A glutamine on a helix sits in the middle of this site, hydrogen-bonded to the starting nanobody's backbone. It belongs to the target, a YokE-like PH domain-containing protein from a Candidatus Bathyarchaeota archaeon, of which the sequence may be one domain. Every structure and change in binding here is computed, and none is confirmed by measurement.

Target: MEENEMKETLQEIYIIAKDKNLKIRFFFKGVRYILCINGLIRARDKNFNIVPWSLAFGSKTPYSVLQTISIEKIEVENKDGDIMIFEKLDELISWLKKIRYEK

Starting nanobody: QVQLVESGGGLVQPGGSLRLSCAASGIIFRVALMGWYRQAPGKQRELVARSINGYPTEYADSVKGRFTISRDNDKSTVYLQMNSLKPEDTAVYYCNILALGPGGFELEDSWGQGTQVTVSS

This is the structural model for those sequences.
């Protein structure tokens, strides 16, 4: 996915997550840190403790992290605490577009 | 740095039309959440129309069928076409854009300065 397309994709994900009050967690293959979207983007460890972004992902932007590090799974938690799991970014995007038509 | 430039307000007779424009810079425009809000004297600011590319447009019930939000991605401009204007549409209209800030870590709201729309005979 090209850099500009990834930037638009992340913005779309983030806007829908804010609108639907969703928390999103990206787990990566071979990486012990998690990219989390909850009001803003932060890095967390596997116990969900906030860690400095530079410790987790160095100088990478959130766009570069999603573009260059293989996703293991994606968790989406709604306002009621229900968790859905996706394996790929395309699956998450398709689902987010689907729920925009629901109340 | 996000900048919003609003235009198109004015005085119009009942039944008339106006087109508001909001030109934006410094954001990822194509998938930004864009909207128009209005505030009449003594009232709270209320949503008029809100749009994100590829998603259903939201309209306040009081303007459905009369107002249309649209965008021109090449000009980074969002529009509000207001037809069949009524005295109760009199308000200051504000452009709002929600987009990722620089670096990509958080969403930022940006607001225009407002443009007056007055509907009176």
């Amino acid at each position: 996915m090209e850099e500009n397309e990834m930037k638009e994709t992340l913005q779309e994900i983030y806007i829908i997550a804010k609108d639907k009050n969703l928390k999103i967690r990206f787990f990566f293959k071979g990486v012990r840190y998690i990219l989390c979207i909850n009001g803003l983007i932060r890095a967390r460890d596997k116990n969900f403790n906030i860690v400095p972004w530079s410790l987790a992902f160095g100088s990478k932007t959130p766009y570069s992290v999603l573009q260059t590090i293989s996703i293991e799974k994606i968790e989406v938690e709604n306002k009621d605490g229900d968790i859905m799991i996706f394996e790929k970014l395309d699956e998450l995007i398709s689902w987010l577009k689907k729920i925009r038509y629901e109340k | 740095q996000v900048q919003l430039v609003e235009s198109g307000g004015g005085l119009v007779q009942p039944g008339g039309s106006l087109r508001l424009s909001c030109a934006a810079s410094g954001i990822i425009f194509r998938v930004a959440l864009m909207g128009w809000y209005r505030q009449a004297p003594g009232k709270q600011r209320e949503l008029v129309a809100r749009s994100i590319n590829g998603y259903p447009t939201e309209y306040a019930d009081s303007v459905k069928g009369r107002f249309t939000i649209s965008r021109d991605n090449d000009k980074s401009t969002v529009y509000l076409q207001m037809n069949s204007l009524k005295p109760e549409d009199t308000a200051v209209y504000y452009c709002n854009i929600l987009a990722l800030g620089p670096g990509g870590f958080e969403l930022e709201d940006s607001w225009g300065q407002g443009t007056q729309v007055t509907v009176s005979s």

Numbering runs sequentially along each chain, so the glutamine is target Q11. Each round makes replacements in the parent, the best nanobody so far, and compares the result with it.

## Round 1: positions 54 and 55

If the parent acquires G54W and Y55K, which way does binding move? Upward, the prediction says.

In CDR2, G54 has no steady partner, while Y55 lies against target E12, I16, K97 and R100 and hydrogen-bonds to E12. Afterward, W54 covers target I15, I16, R100 and Y101, and K55 forms a salt bridge with D19. Binder R50 loses its own bridge to D19, and L33 eases off I15. A broad ring over greasy side chains and a positive charge beside an acid both plausibly help. Both replacements carry forward.

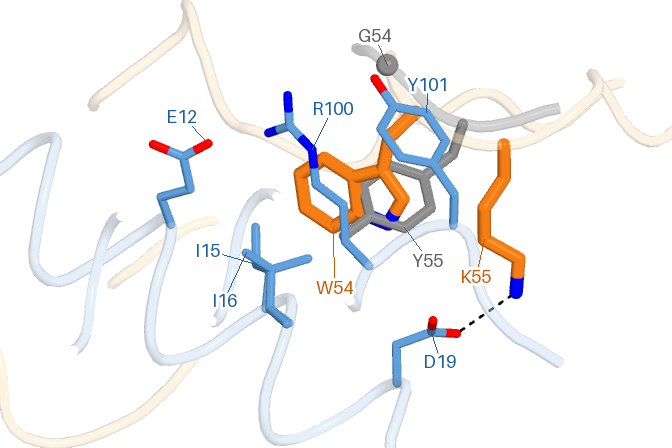
G54W and Y55K near target I15, I16, D19 and Y101, with the parent laid onto the new pose, old side chains gray, new ones orange and target residues blue. In every panel, a dashed line is a polar contact in that particular model; the text goes by what most predictions agree on, which may be fewer bonds.

## Round 2: positions 28 and 100

Should I worry about I28R with L100F? Yes, binding is predicted to worsen sharply.

Binder I28, in CDR1, rests on target K7, E8 and Q11. Binder L100, in CDR3, nestles among L10, Q11, Y14 and Y63, and both hydrogen-bond to Q11 through their backbones. The variant cannot be placed reliably, so its contacts are unknown. Added charge or added bulk could be responsible.

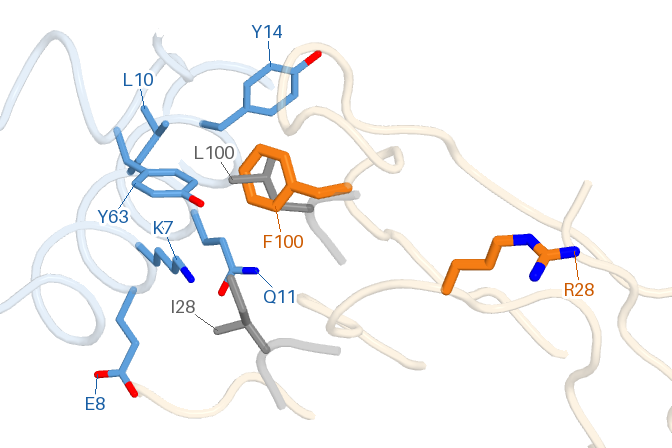
I28R and L100F with target K7, E8, L10, Q11, Y14 and Y63.

## Round 3: position 105

Would skipping F105H mean missing a better binder? No, predicted binding declines.

F105, in CDR3, pairs backbone to backbone with target strand residue I41, and its ring meets I41, W53 and P62. Histidine keeps the pairing, stays against W53 and P62, and adds a hydrogen bond to the I41 backbone, but it no longer packs with I41. The extra bond apparently cannot repay the loss of a larger nonpolar ring.

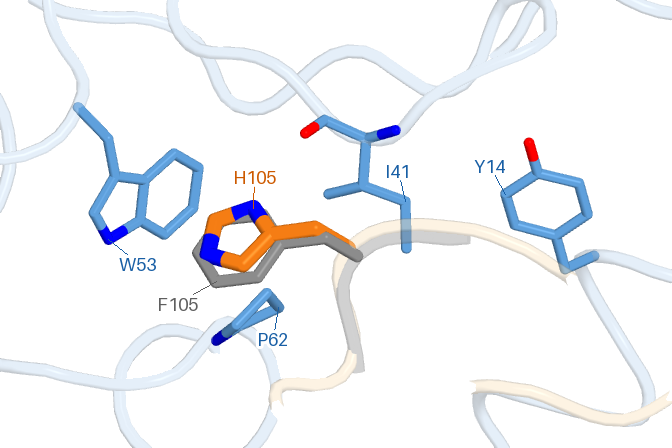
F105H with target Y14, I41, W53 and P62.

## Round 4: position 100

What is the expected affinity change for L100R? A large decrease.

Leucine occupies the largely hydrophobic patch around target L10, Y14 and Y63. With arginine, the model finds no dependable arrangement of the complex. A long, charged side chain probably suits this patch poorly, and here no second replacement shares the blame.

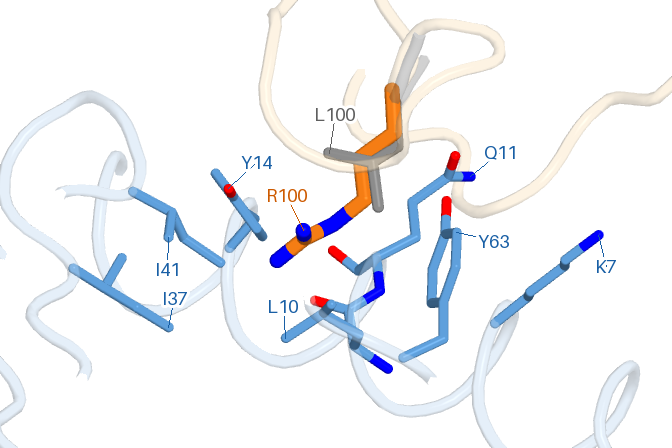
L100R laid onto the parent's pose, near target L10, Q11, Y14 and Y63.

## Round 5: position 32

Suppose the parent takes on A32F: where does binding go? Steeply downward, most likely.

A32, in CDR1, only grazes target Q11 and I15, and the variant has no trustworthy docking. The contacts leave the cause open, though a ring may crowd the helix or distort the loop. Light contact need not mean spare room.

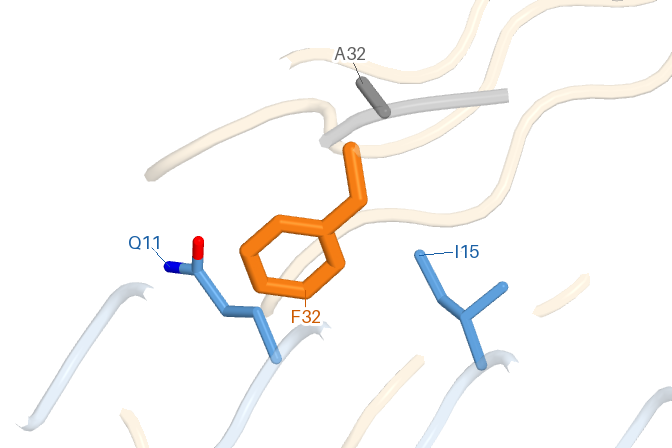
A32F with target Q11 and I15.

## Round 6: positions 99 and 100

Are A99L and L100F cause for concern? Yes, the model expects much weaker binding.

Binder A99 brushes target Q11, next to the well-seated L100. Both replacements enlarge this stretch of CDR3, and the variant's position on the target becomes uncertain. Crowding near Q11 is a reasonable guess, but it cannot be assigned to either one.

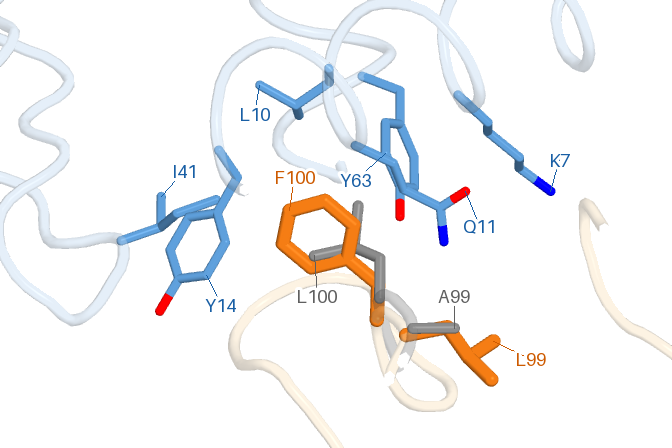
A99L and L100F with target L10, Q11, Y14 and Y63.

## Round 7: positions 103 and 105

If I leave G103W with F105L off the panel, do I lose a stronger binder? No, predicted binding falls a long way.

Binder G103 skims target T61, P62 and Y63, while F105 holds I41, W53 and P62. No convincing complex emerges for the pair. Tryptophan may block a turn that glycine allows, or leucine may underfill the space left by phenylalanine.

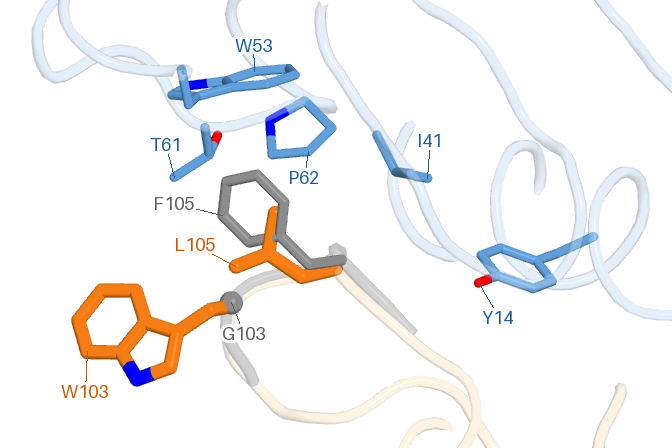
G103W and F105L with target I41, W53, T61 and P62.

## Round 8: positions 28 and 100

How is affinity expected to respond to I28L and L100F? With a large drop.

Binder F100 keeps leucine's partners, including the backbone bond to target Q11. L28 still touches K7 and E8, but loses both the packing and the backbone bond that isoleucine has with Q11. That suggests isoleucine's branched shape matters. Yet L100F appears only in pairs, all predicted to do badly, so it is not cleared.

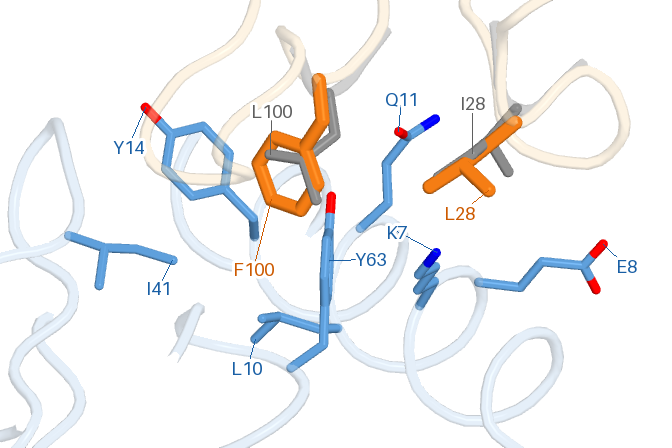
I28L and L100F with target K7, E8, L10, Q11, Y14 and Y63.

## Round 9: positions 33 and 106

Given L33F and E106V, which direction would binding take? Far downward, by the prediction.

L33, at the edge of CDR1, is only lightly in touch with target I15, and E106, in CDR3, leans on target L40. Although more hydrophobic side chains might seem to suit those partners, the variant has no reliable placement. The contacts do not explain why.

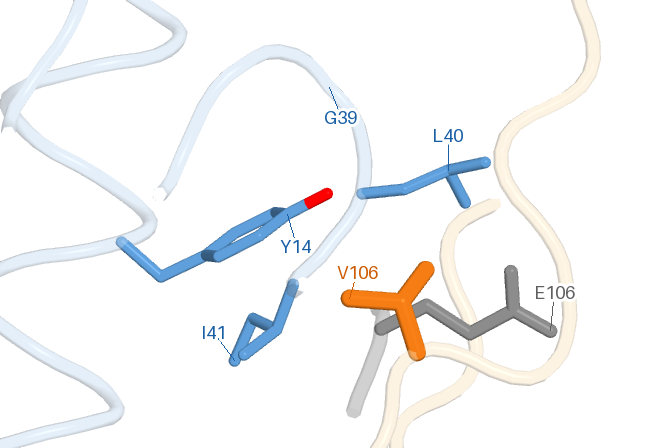
E106V with target Y14, G39, L40 and I41.

## Round 10: positions 54 and 106

Need I be wary of W54R with E106P? Yes, modelled binding is much poorer.

The parent's W54 spreads over target I15, I16, R100 and Y101, and its E106 meets L40. The variant's docking is unresolved. Arginine would bring a like charge toward target R100, while proline would constrain the backbone beside the F105 pairing. Either could be costly.

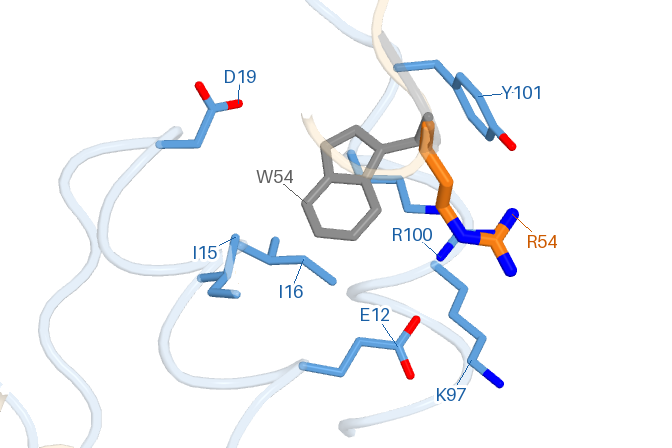
W54R laid onto the parent's pose, near target I15, I16, R100 and Y101.

## Round 11: positions 54 and 107

Would dropping W54D with L107E cost me a better design? No, binding is computed to decline severely.

Binder L107, in CDR3, lies along target Y14, I15 and K18, so it and W54 both cover I15. Acids could in principle pair with target R100 and K18, but no credible complex results. Nonpolar cover seems more valuable here than charge matching, though neither position is changed alone.

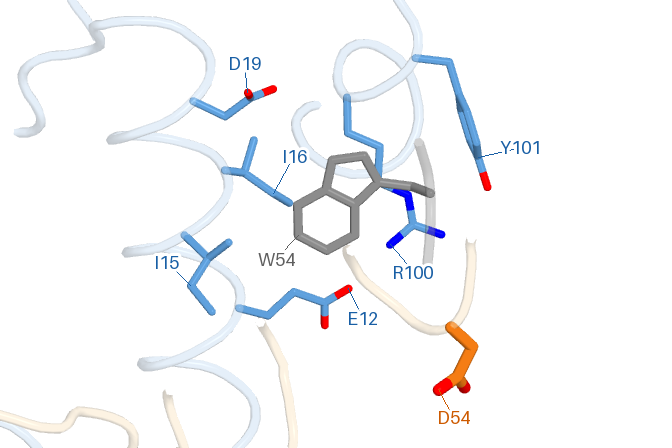
W54D laid onto the parent's pose, near target I15, I16, D19, R100 and Y101.

## Round 12: positions 33 and 104

What affinity change is expected from L33I and G104Y? An increase.

Binder I33 settles against target I15, which leucine hardly reaches. In CDR3, G104 passes lightly by target L10, I41, P62 and Y63, whereas Y104 lays its ring against K7, T61, P62 and Y63. Binder V31 gives up a backbone bond to Q11. Fuller packing probably outweighs that loss, though the credit cannot be divided. Both replacements join the parent.

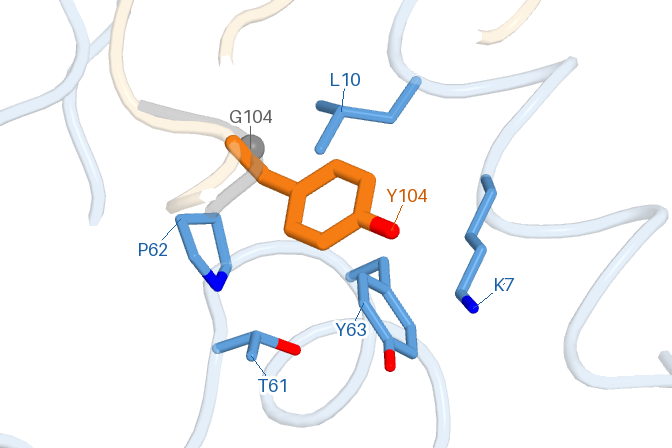
G104Y with target K7, L10, T61, P62 and Y63.

## Round 13: position 30

If the parent gains R30H, which way does binding shift? Upward, most likely.

R30, in CDR1, rests on target E8 and forms a salt bridge with it. Histidine keeps the packing and trades the bridge for a hydrogen bond to E12 and a backbone bond to Q11. Elsewhere, binder W54 gains a hydrogen bond to D19, and V31 slips off Q11. The shorter side chain may let the loop sit better on the helix, and exposed salt bridges are often worth little. H30 carries forward.

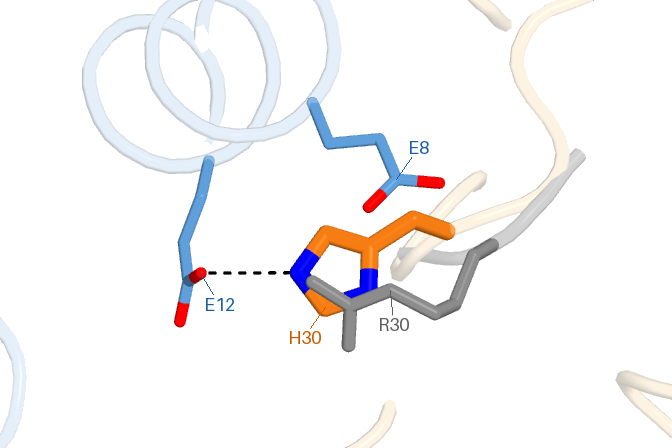
R30H with target E8 and E12.

## Round 14: position 105

Is F105Y anything to worry about? Yes, binding is predicted to suffer greatly.

Tyrosine adds only a hydroxyl to the ring that meets target I41, W53 and P62, yet the model can no longer place the nanobody with assurance. Together with the histidine result, this suggests a snug, nonpolar pocket that takes polar groups poorly.

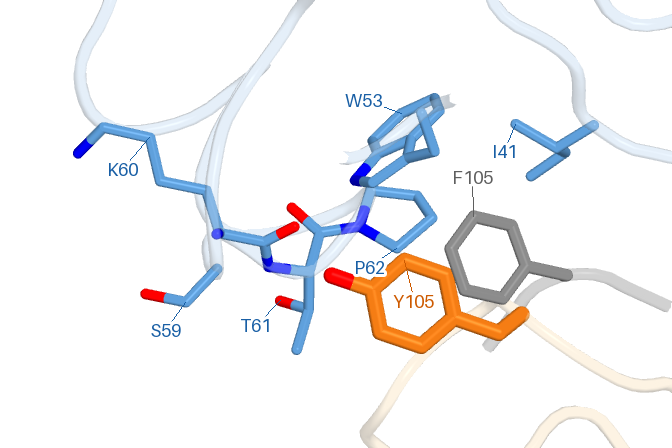
F105Y laid onto the parent's pose, near target I41, W53, T61 and P62.

## Round 15: positions 31 and 100

Would passing over V31S with L100T mean overlooking a better binder? No, predicted binding is far weaker.

In this parent, V31 in CDR1 touches target E12, and L100 sits against L10, Q11 and Y14 with its backbone bond to Q11 intact. Both become smaller and more polar, and no well-defined complex remains. Lost packing along the helix is the likely cause, at either position or both.

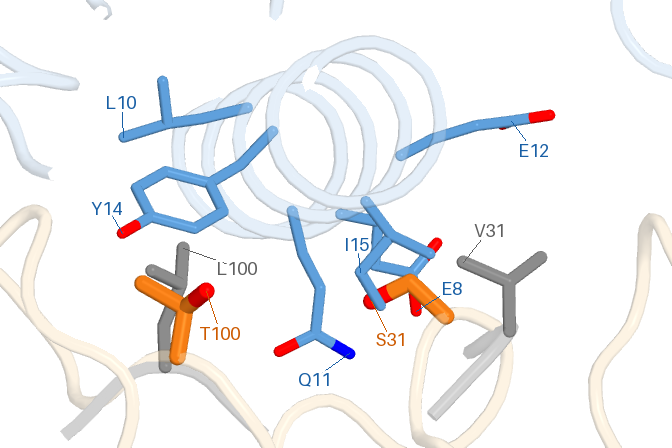
V31S and L100T laid onto the parent's pose, near target L10, Q11, E12 and Y14.

## Round 16: positions 30 and 104

What should affinity do with H30R and Y104F? The prediction is a decrease.

Binder R30 regains the salt bridge to target E8 but loses histidine's bonds to Q11 and E12. F104 stays against K7, P62 and Y63, but lacks the T61 contact and the hydrogen bond to K7 that tyrosine makes in this parent. Binder W54 also loses its bond to D19.

New contacts from binder V31 to target Q11, F105 to Y14 and E106 to L40 apparently do not compensate. Since round 13 already favors histidine, the hydroxyl's own worth remains uncertain.

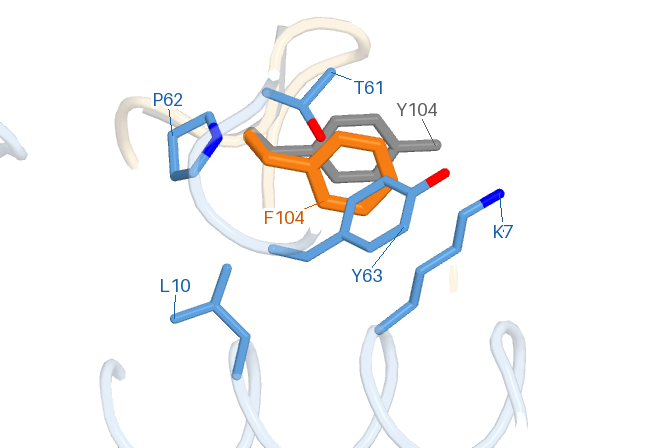
Y104F with target K7, L10, T61, P62 and Y63.

## Round 17: position 104

Were the parent to acquire Y104N, where would binding head? Sharply downward, the model indicates.

Binder Y104 spans target K7, T61, P62 and Y63 and hydrogen-bonds to K7. Asparagine can also form hydrogen bonds, but it makes no lasting contact with the target. The ring's reach and surface seem essential to what tyrosine contributes.

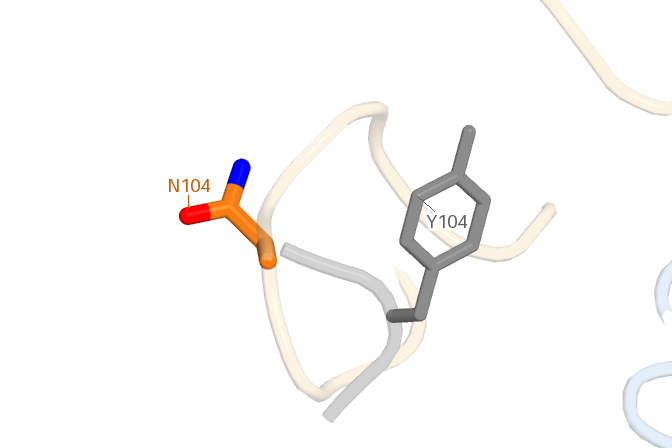
Y104N, with the parent laid onto the new pose.

## What the target wants

The best design comes from round 13 and carries R30H, L33I, G54W, Y55K and G104Y. It is predicted to bind far better than the starting nanobody, and its modelled interface is confident.

Final nanobody: QVQLVESGGGLVQPGGSLRLSCAASGIIFHVAIMGWYRQAPGKQRELVARSINWKPTEYADSVKGRFTISRDNDKSTVYLQMNSLKPEDTAVYYCNILALGPGYFELEDSWGQGTQVTVSS

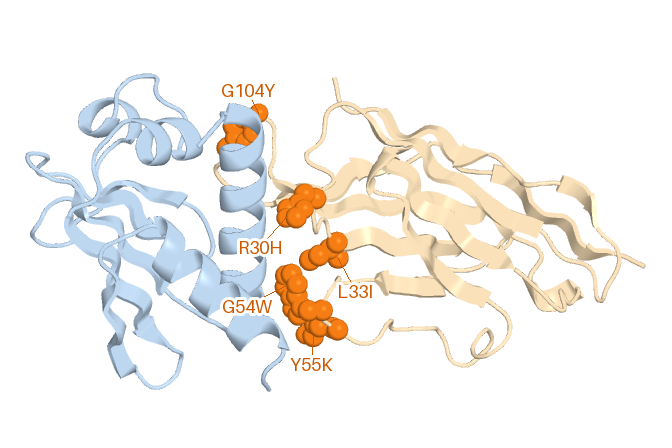
The whole final complex, with the target pale blue, the nanobody pale orange and side chains that differ from the start as orange spheres.

The predictions favor a binder that covers the target's Q11 helix with close-fitting side chains. Binder I28, H30 and L100 supply backbone bonds to Q11, with histidine also reaching E12. Aliphatic V31 meets E12, while I33 and L107 cover I15. Farther along, the favored pair is a broad tryptophan at 54, over target I15, I16, R100 and Y101, and a lysine at 55 beside D19.

In CDR3, the predictions favor tyrosine at 104 against target K7 and T61 to Y63, and phenylalanine at 105 against I41, W53 and P62, its backbone paired with I41.

They disfavor a charge at binder position 100, a bulky ring at 32, a small polar residue at 104 and polar rings at 105. Replacing I28, charging 54 or 107, enlarging 99 or 103, and altering 106 also look risky, although that evidence comes only from paired replacements.